User: How does a nanobody grip a surface where lysines and arginines lie alongside glutamates and exposed hydrophobic side chains? The target is the 8.4 kDa cro protein.

Target sequence: MNEVTFGEVIKSVRVSVVADVCGLTPKAIYKWLERGSLPRTEFTGETEYADKIAKASGGKYSAAQIRRIGKQQFVM

Starting nanobody: QVQLVETGGGLVQPGGSLRLSCTASGFTFSESTMNWVRQAPGKGLEWLSGIGHKRNKPYYVDSVKGRFTISRDNAKNTLYLQMNSLQPDDTAVYFCARNSPGDREDPDELAYWGQGTQVTVSS

The two are predicted to dock like this:
């Protein structure tokens, strides 16, 4: 299956909307796009950004899907 | 003032084990997300593992998953890394690092670092 990319999801919801619902600046979202991944705090359980993005998408994407596609490339 | 001090590094044979400690002061350790990062000679920084404080959920990069265990003792303000099945490729300086509190521009920023402890895996 050709699954939607993390970048496509973020662009579909729009960077400004993602930043707003996550309580971050657009700069943070552009860094996510550059890496192709959510921040490490999402996977250590400190943040729930995927849930907020899923809600902002109107249910087009699930939180589980967003975490799965946004899990790759934990690089410094 | 934030301070992080790593100890427990050393020389170990392939297949051996080491336990690193990181003693923290100058901040509320129990409310901080903590990380281990390493740097092999002449190479860039490699994030290895992190542990949160809300859900206490450890996370590992694939190269160390199953061999390394991150843990914390909030009563002692100490972060640990148990390293098993060590190989020469694990030779590096190992750093303890803390996320920037409340960073809205880079939630992944590791703004506070220890001095590091050398781990050498050699026959």
């Amino acid at each position: 299956m050709n699954e939607v990319t993390f970048g496509e999801v973020i662009k579909s919801v729009r960077v400004s909307v993602v930043a707003d619902v996550c309580g971050l600046t657009p700069k943070a979202i552009y860094k996510w796009l550059e890496r192709g991944s959510l921040p490490r705090t999402e996977f250590t359980g400190e943040t729930e950004y995927a849930d907020k993005i899923a809600k902002a998408s109107g249910g087009k994407y699930s939180a589980a899907q967003i975490r799965r596609i946004g899990k790759q490339q934990f690089v410094m | 003032q934030v301070q992080l001090v790593e100890t427990g590094g050393g020389l170990v044979q392939p297949g051996g084990s080491l336990r690193l400690s990181c003693t923290a002061s100058g901040f509320t350790f129990s409310e901080s997300t903590m990380n281990w990062v390493r740097q092999a000679p002449g190479k860039g920084l490699e994030w290895l593992s992190g542990i949160g404080h809300k859900r206490n959920k450890p996370y590992y990069v694939d190269s160390v998953k199953g061999r390394f265990t991150i843990s914390r003792d909030n009563a002692k303000n100490t972060l640990y890394l148990q390293m098993n099945s060590l190989q020469p490729d694990d030779t590096a300086v190992y750093f303890c690092a803390r996320n920037s509190p409340g960073d809205r521009e880079d939630p992944d920023e590791l703004a506070y670092w220890g001095q590091g402890t050398q781990v050498t895996v050699s026959s």

Model: It has to match charges locally and cover nonpolar patches without stranding polar groups. Every structure and binding effect described here is computed, not measured at the bench. Numbering runs sequentially along each chain, not by an antibody scheme.

User: In the starting binder, Arg55 touches target Gly45 and forms a salt bridge with Glu48, while Leu110 rests on target Met76. What do R55K and L110Q do?

Model: The predicted effect is strongly negative, and no reliable binding pose emerges. Polar glutamine may suit methionine poorly, but either mutation could be responsible.

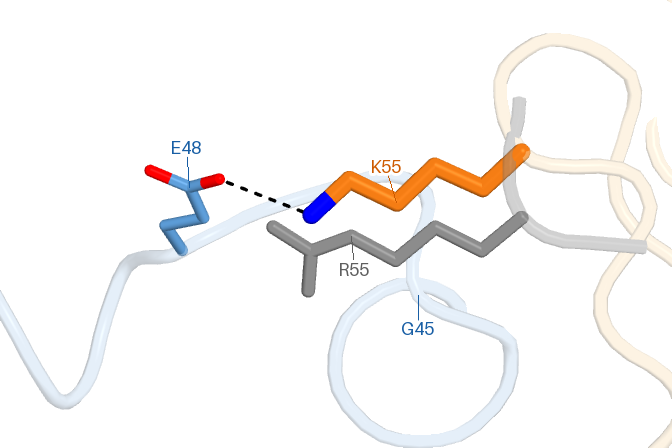
R55K near target Gly45 and Glu48, with the old side chain gray, the new one orange and target residues blue. Dashes in these pictures mark polar contacts in a single prediction; a bond that most other predictions lack is treated as absent in the text.

User: What about H53Y and K57I in CDR2? His53 hydrogen-bonds to target Glu46, and Lys57 lies against target Thr44.

Model: The predicted effect is strongly positive, making this variant the current lead. Tyr53 keeps the backbone hydrogen bond and packing with Glu46 but loses the side-chain bond, and Ile57 still meets Thr44. Binder Arg55 loses its Gly45 contact and salt bridge. The contacts don't explain the gain, though isoleucine may suit threonine's methyl group.

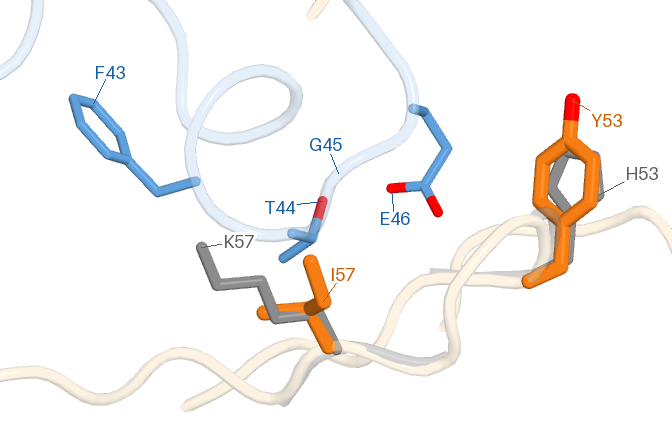
K57I and H53Y beside target Thr44 and Glu46.

User: Building on that, Y59H and E105Y? Tyr59 touches target Phe43, Lys71 and Phe74; Glu105 touches target Thr25 and pairs with Lys27.

Model: Their predicted effect is strongly negative, with no dependable pose. A smaller ring at 59 and the lost charge at 105 could both contribute.

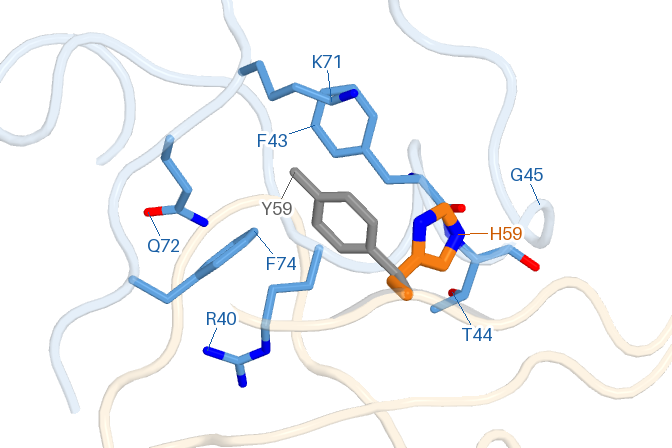
Y59H, laid onto the earlier pose, near target Phe43, Lys71 and Phe74.

User: In CDR3, Arg104 lies along target Leu24 and Thr25, hydrogen-bonding to the Gly23 and Thr25 backbones. Suppose R104H comes with L110V, at the Met76 contact?

Model: The prediction is strongly negative, and the binder's placement is uncertain. Both side chains are shorter and may miss their partners.

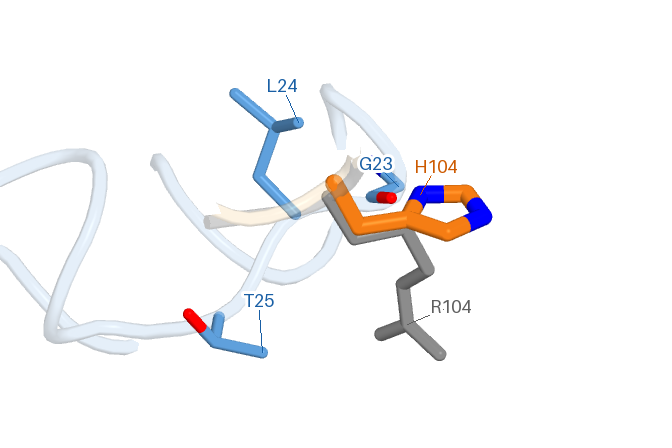
R104H beside target Gly23, Leu24 and Thr25.

User: And R104N, at that same stretch, with D106S? Asp106 forms a salt bridge with target Lys31.

Model: Again the predicted effect is strongly negative, without a credible complex. Asparagine's shorter reach or serine's lack of charge could explain it.

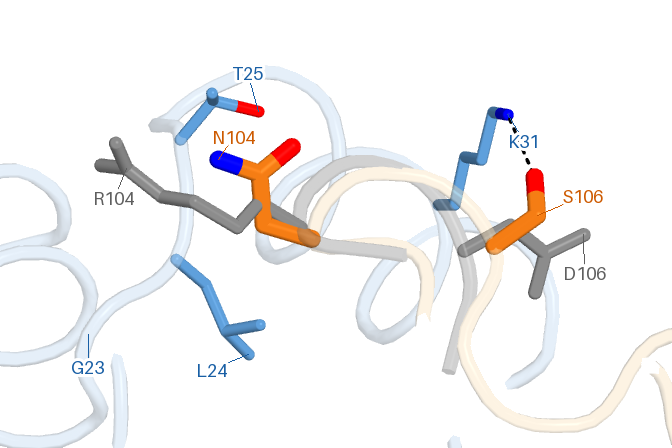
R104N and D106S with target Gly23, Leu24, Thr25 and Lys31.

User: Ile57 sits on target Thr44, and Asn99 only grazes target Thr41. How do I57H and N99D fare?

Model: They have a large negative predicted effect and give no trustworthy pose. Histidine may replace isoleucine's nonpolar contact poorly, though the added acid could also matter.

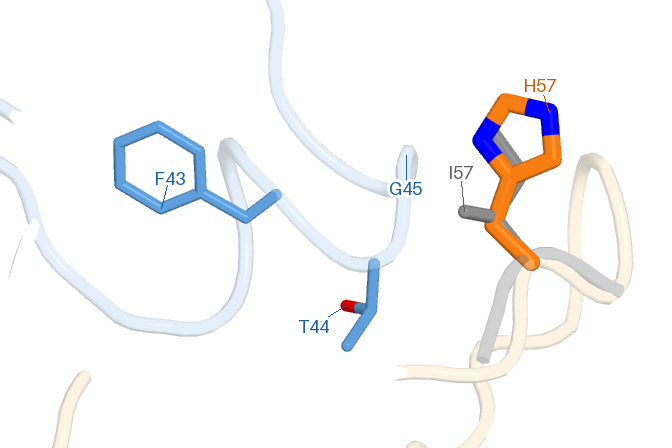
I57H near target Phe43, Thr44 and Gly45.

User: What of T33K and G52R? Thr33 in CDR1 hydrogen-bonds to target Glu46, while Gly52 hardly reaches target Thr44 and Glu46.

Model: The predicted effect is negative. Both new side chains form salt bridges with Glu46, but the pose shifts, and binder Tyr53 and Lys54 lose their hydrogen bonds to it. The new charge pairs seem not to repay what they displace.

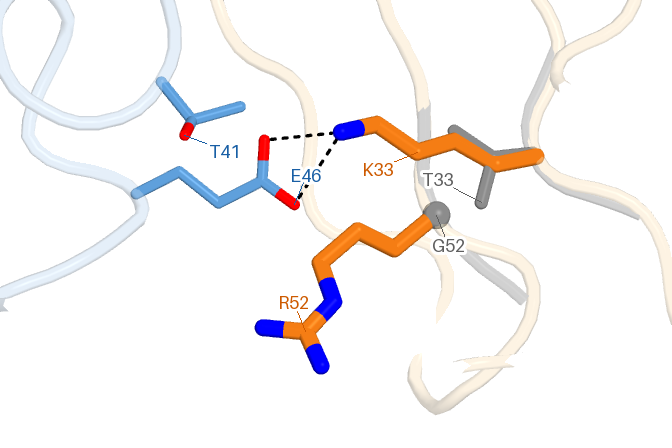
T33K and G52R near target Thr41 and Glu46, with the old binder laid onto the new pose.

User: Y59E changes the ring lying on target Phe43, Lys71 and Phe74, and N99F the light touch on Thr41. What follows?

Model: This pair is negative in the prediction. Glu59 pairs with Lys71 and touches Phe43 and Thr44 but leaves Phe74, while Phe99 meets target Arg40 and Thr41. Binder Pro107 also loses target Pro39 and Tyr49, so lost nonpolar packing may outweigh the gains.

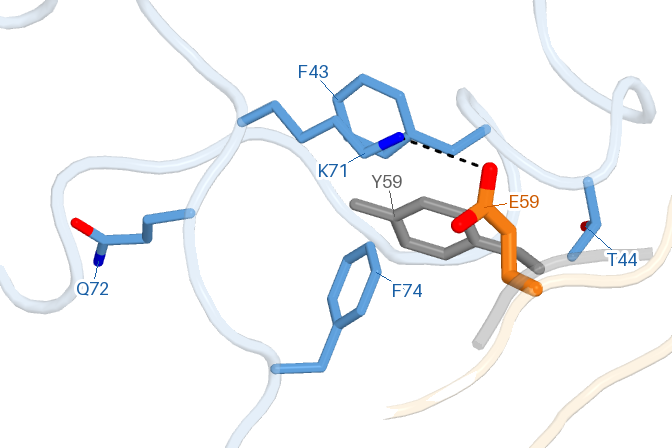
Y59E among target Phe43, Thr44, Lys71 and Phe74.

User: Pro107 nestles against target Leu24, Pro39 and Tyr49. What if P107Q joins G52N, at the glycine skirting target Thr44 and Glu46?

Model: A strongly negative effect is predicted. Gln107 keeps those neighbors and hydrogen-bonds to target Trp32, and Asn52 bonds to the Thr44 backbone, but binder Tyr53 loses its hold on Glu46. That loss, or giving up proline's rigidity, may cost more than the new bonds return.

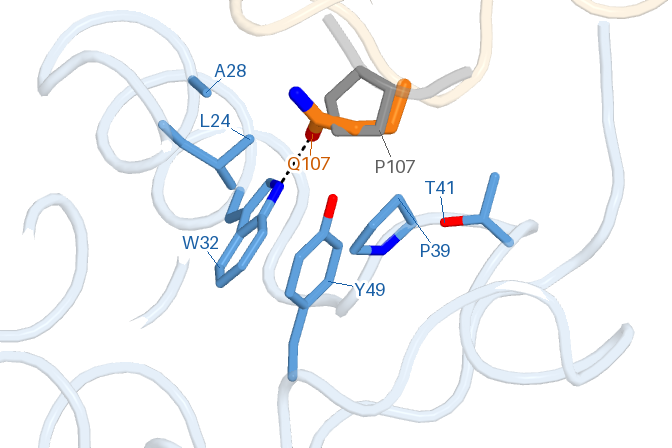
P107Q among target Leu24, Trp32, Pro39 and Tyr49.

User: How about Y59K with R104I, changing the contacts with the target's phenylalanines and its Gly23 to Thr25 stretch?

Model: The computed effect is strongly negative, leaving the pose unresolved. Lysine might repel target Lys71, and isoleucine's side chain cannot hydrogen-bond.

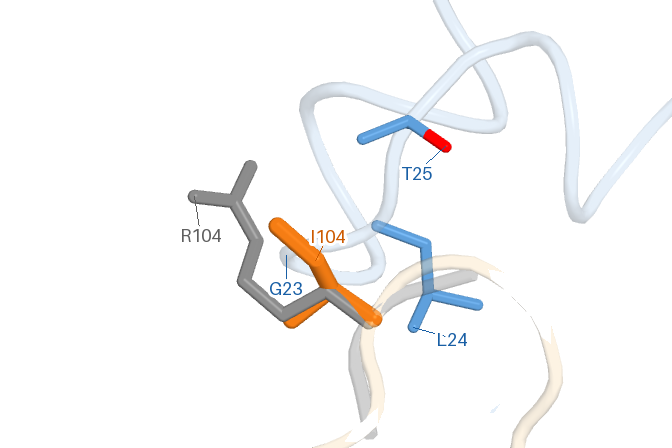
R104I beside target Gly23, Leu24 and Thr25.

User: And R104M along that stretch, with L110F where leucine meets target Met76?

Model: That variant is also predicted to be strongly negative, with no settled placement. Methionine has length but lacks arginine's hydrogen-bond donors, and phenylalanine may crowd Met76.

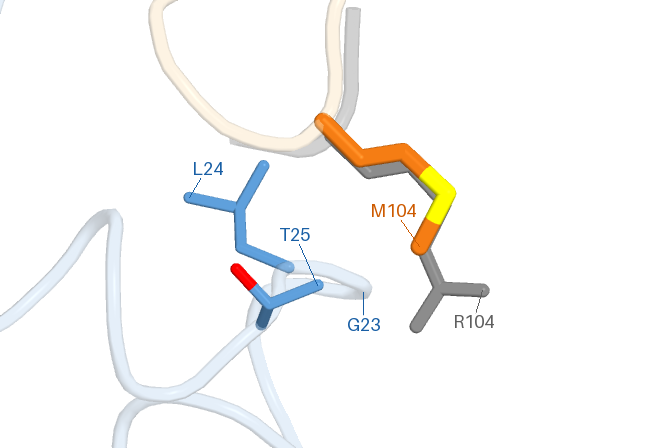
R104M near target Gly23, Leu24 and Thr25.

User: What if L110F instead accompanies P107I, at the proline against target Leu24, Pro39 and Tyr49?

Model: The predicted effect is large and negative, and no convincing complex forms. Both positions stay hydrophobic, suggesting that shape or loop geometry matters too.

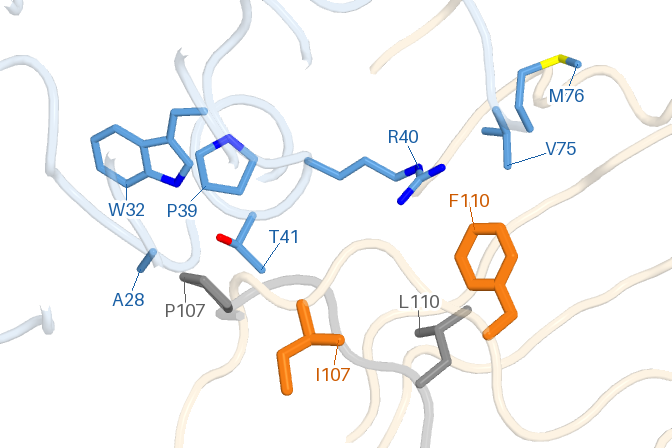
P107I and L110F with target Trp32, Pro39 and Met76.

User: Does anything change with P107R at that nonpolar patch, plus I57P at the contact with target Thr44?

Model: The prediction remains strongly negative, with the pose in doubt. Arginine brings bulk and charge to the patch, while proline could distort CDR2.

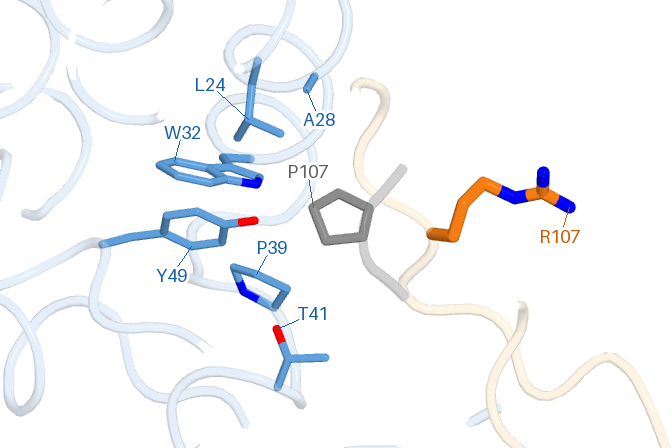
P107R among target Leu24, Trp32, Pro39 and Tyr49.

User: Asp108 lies against target Pro39 and Arg40 and hydrogen-bonds to the Arg40 and Thr41 backbones. What about D108M with E105Q, at the partner of target Lys27?

Model: Together their predicted effect is strongly negative, and the binder finds no clear position. Methionine cannot reproduce aspartate's side-chain hydrogen bonds, and glutamine cannot form a salt bridge; either may matter.

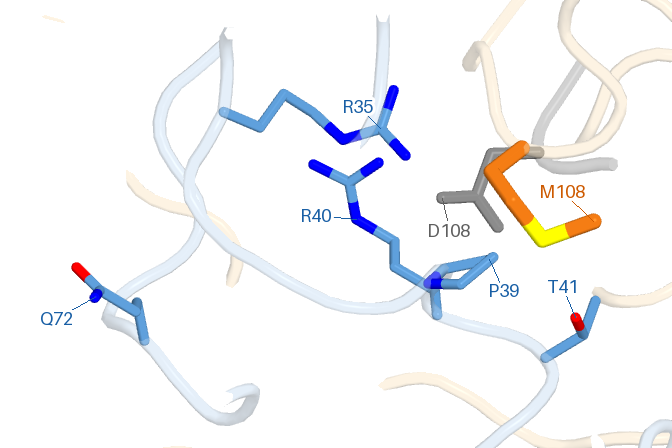
D108M near target Arg35, Pro39, Arg40 and Thr41.

User: And D108Y at that site, with Y53L where tyrosine meets target Glu46?

Model: Strongly negative is the prediction here too, with no reliable contacts to inspect. A ring may not fit where Asp108 sits, though leucine's share is unknown.

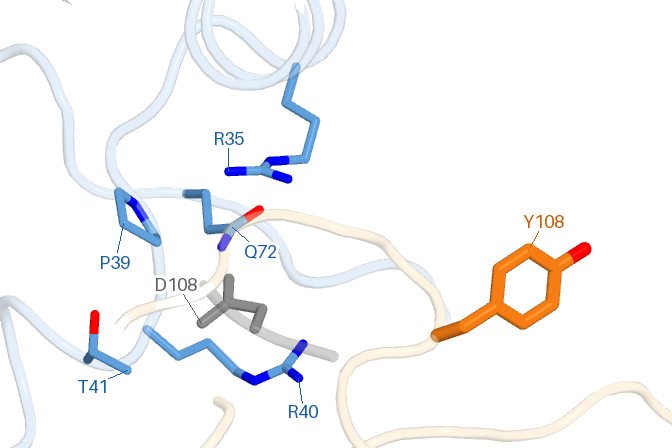
D108Y, laid onto the earlier pose, near target Arg35, Arg40 and Thr41.

User: D106L and D108G replace the aspartates facing target Lys31 and the Arg40 and Thr41 backbones. What results?

Model: A large negative predicted effect, without a dependable pose. Removing both acids probably leaves CDR3 poorly matched to this basic surface.

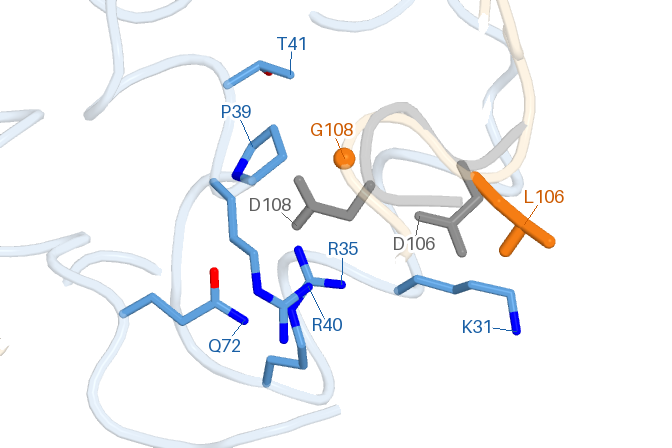
D108G and D106L with target Lys31, Arg35 and Arg40.

User: Lys54 hydrogen-bonds to the backbone of target Glu46, and Glu105 pairs with target Lys27. What do K54H and E105W do?

Model: They come out strongly negative in the prediction, and the arrangement is uncertain. Tryptophan removes a charge pair, and histidine may not reach that backbone.

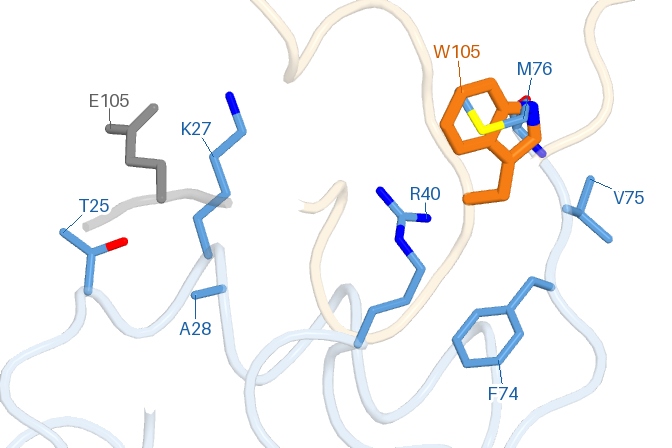
E105W, laid onto the earlier pose, with target Thr25, Lys27 and Ala28.

User: What about I57D, facing target Thr44, and D108Q, facing target Arg40 and Thr41?

Model: The modelled effect is strongly negative, with no well-defined complex. Charge may be unwelcome at 57, and glutamine, though polar, is longer than aspartate and neutral.

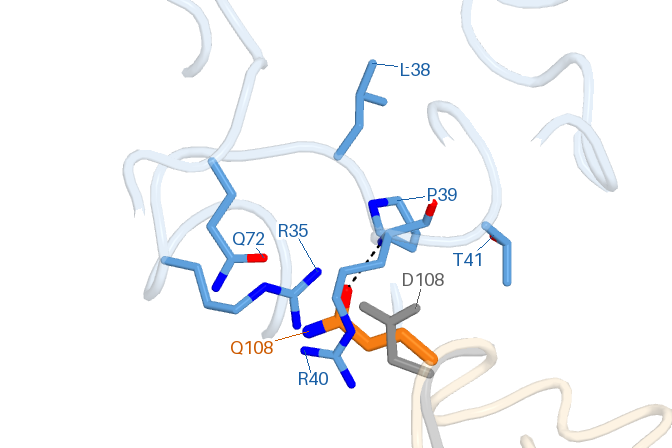
D108Q near target Arg35, Pro39, Arg40 and Thr41.

User: Binder Glu31 has no steady target contact, and Asp103 only brushes target Leu24. How do E31R and D103S fare?

Model: The predicted effect is positive, so this variant becomes the current lead. Arg31 still has no steady partner and Ser103 still just brushes Leu24, so these contacts don't explain the gain.

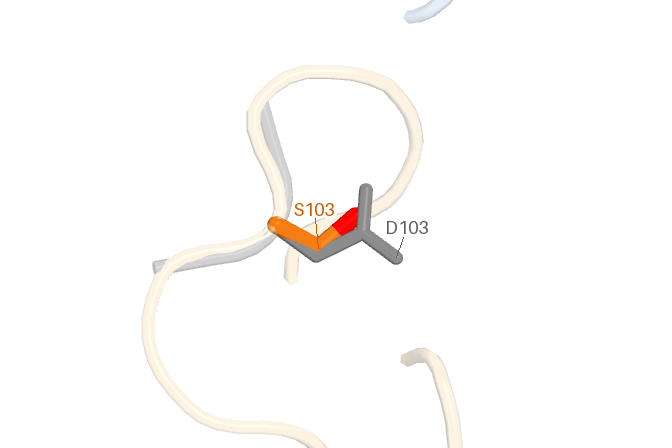
D103S, with no target residue close enough to be drawn.

User: Which design is best overall?

Model: The current lead, carrying E31R, H53Y, K57I and D103S. Against the start, its predicted effect is strongly positive.

Final sequence: QVQLVETGGGLVQPGGSLRLSCTASGFTFSRSTMNWVRQAPGKGLEWLSGIGYKRNIPYYVDSVKGRFTISRDNAKNTLYLQMNSLQPDDTAVYFCARNSPGSREDPDELAYWGQGTQVTVSS

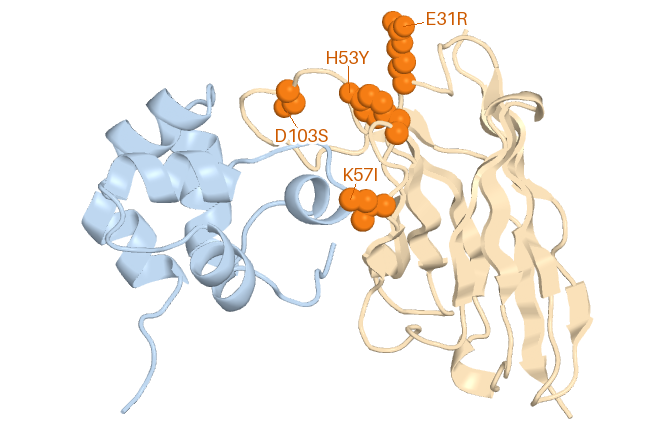
The final complex, with the target pale blue, the binder pale orange and mutated side chains as orange spheres.

User: What does this target want from a binder?

Model: The predictions favor an acidic CDR3 segment, with Glu105, Asp106 and Asp108 meeting target Lys27, Lys31 and Arg35, and Asp108 also bonding to the target backbone. They favor arginine at 104 beside target Thr25, and compact Pro107 against target Leu24, Pro39 and Tyr49.

Nonpolar patches call for aromatic or aliphatic cover: binder Trp47, Leu110 and Trp113 around target Met76, Tyr59 on the target's phenylalanines, and Ile57 on target Thr44. Binder Thr33, Tyr53 and Lys54 hold target Glu46 through hydrogen bonds.

Because mutations come in pairs, each position's preference is an inference. Still, the predictions argue against removing those three acids, reshaping the fitted hydrophobic residues, or adding salt bridges and hydrogen bonds at the expense of existing contacts.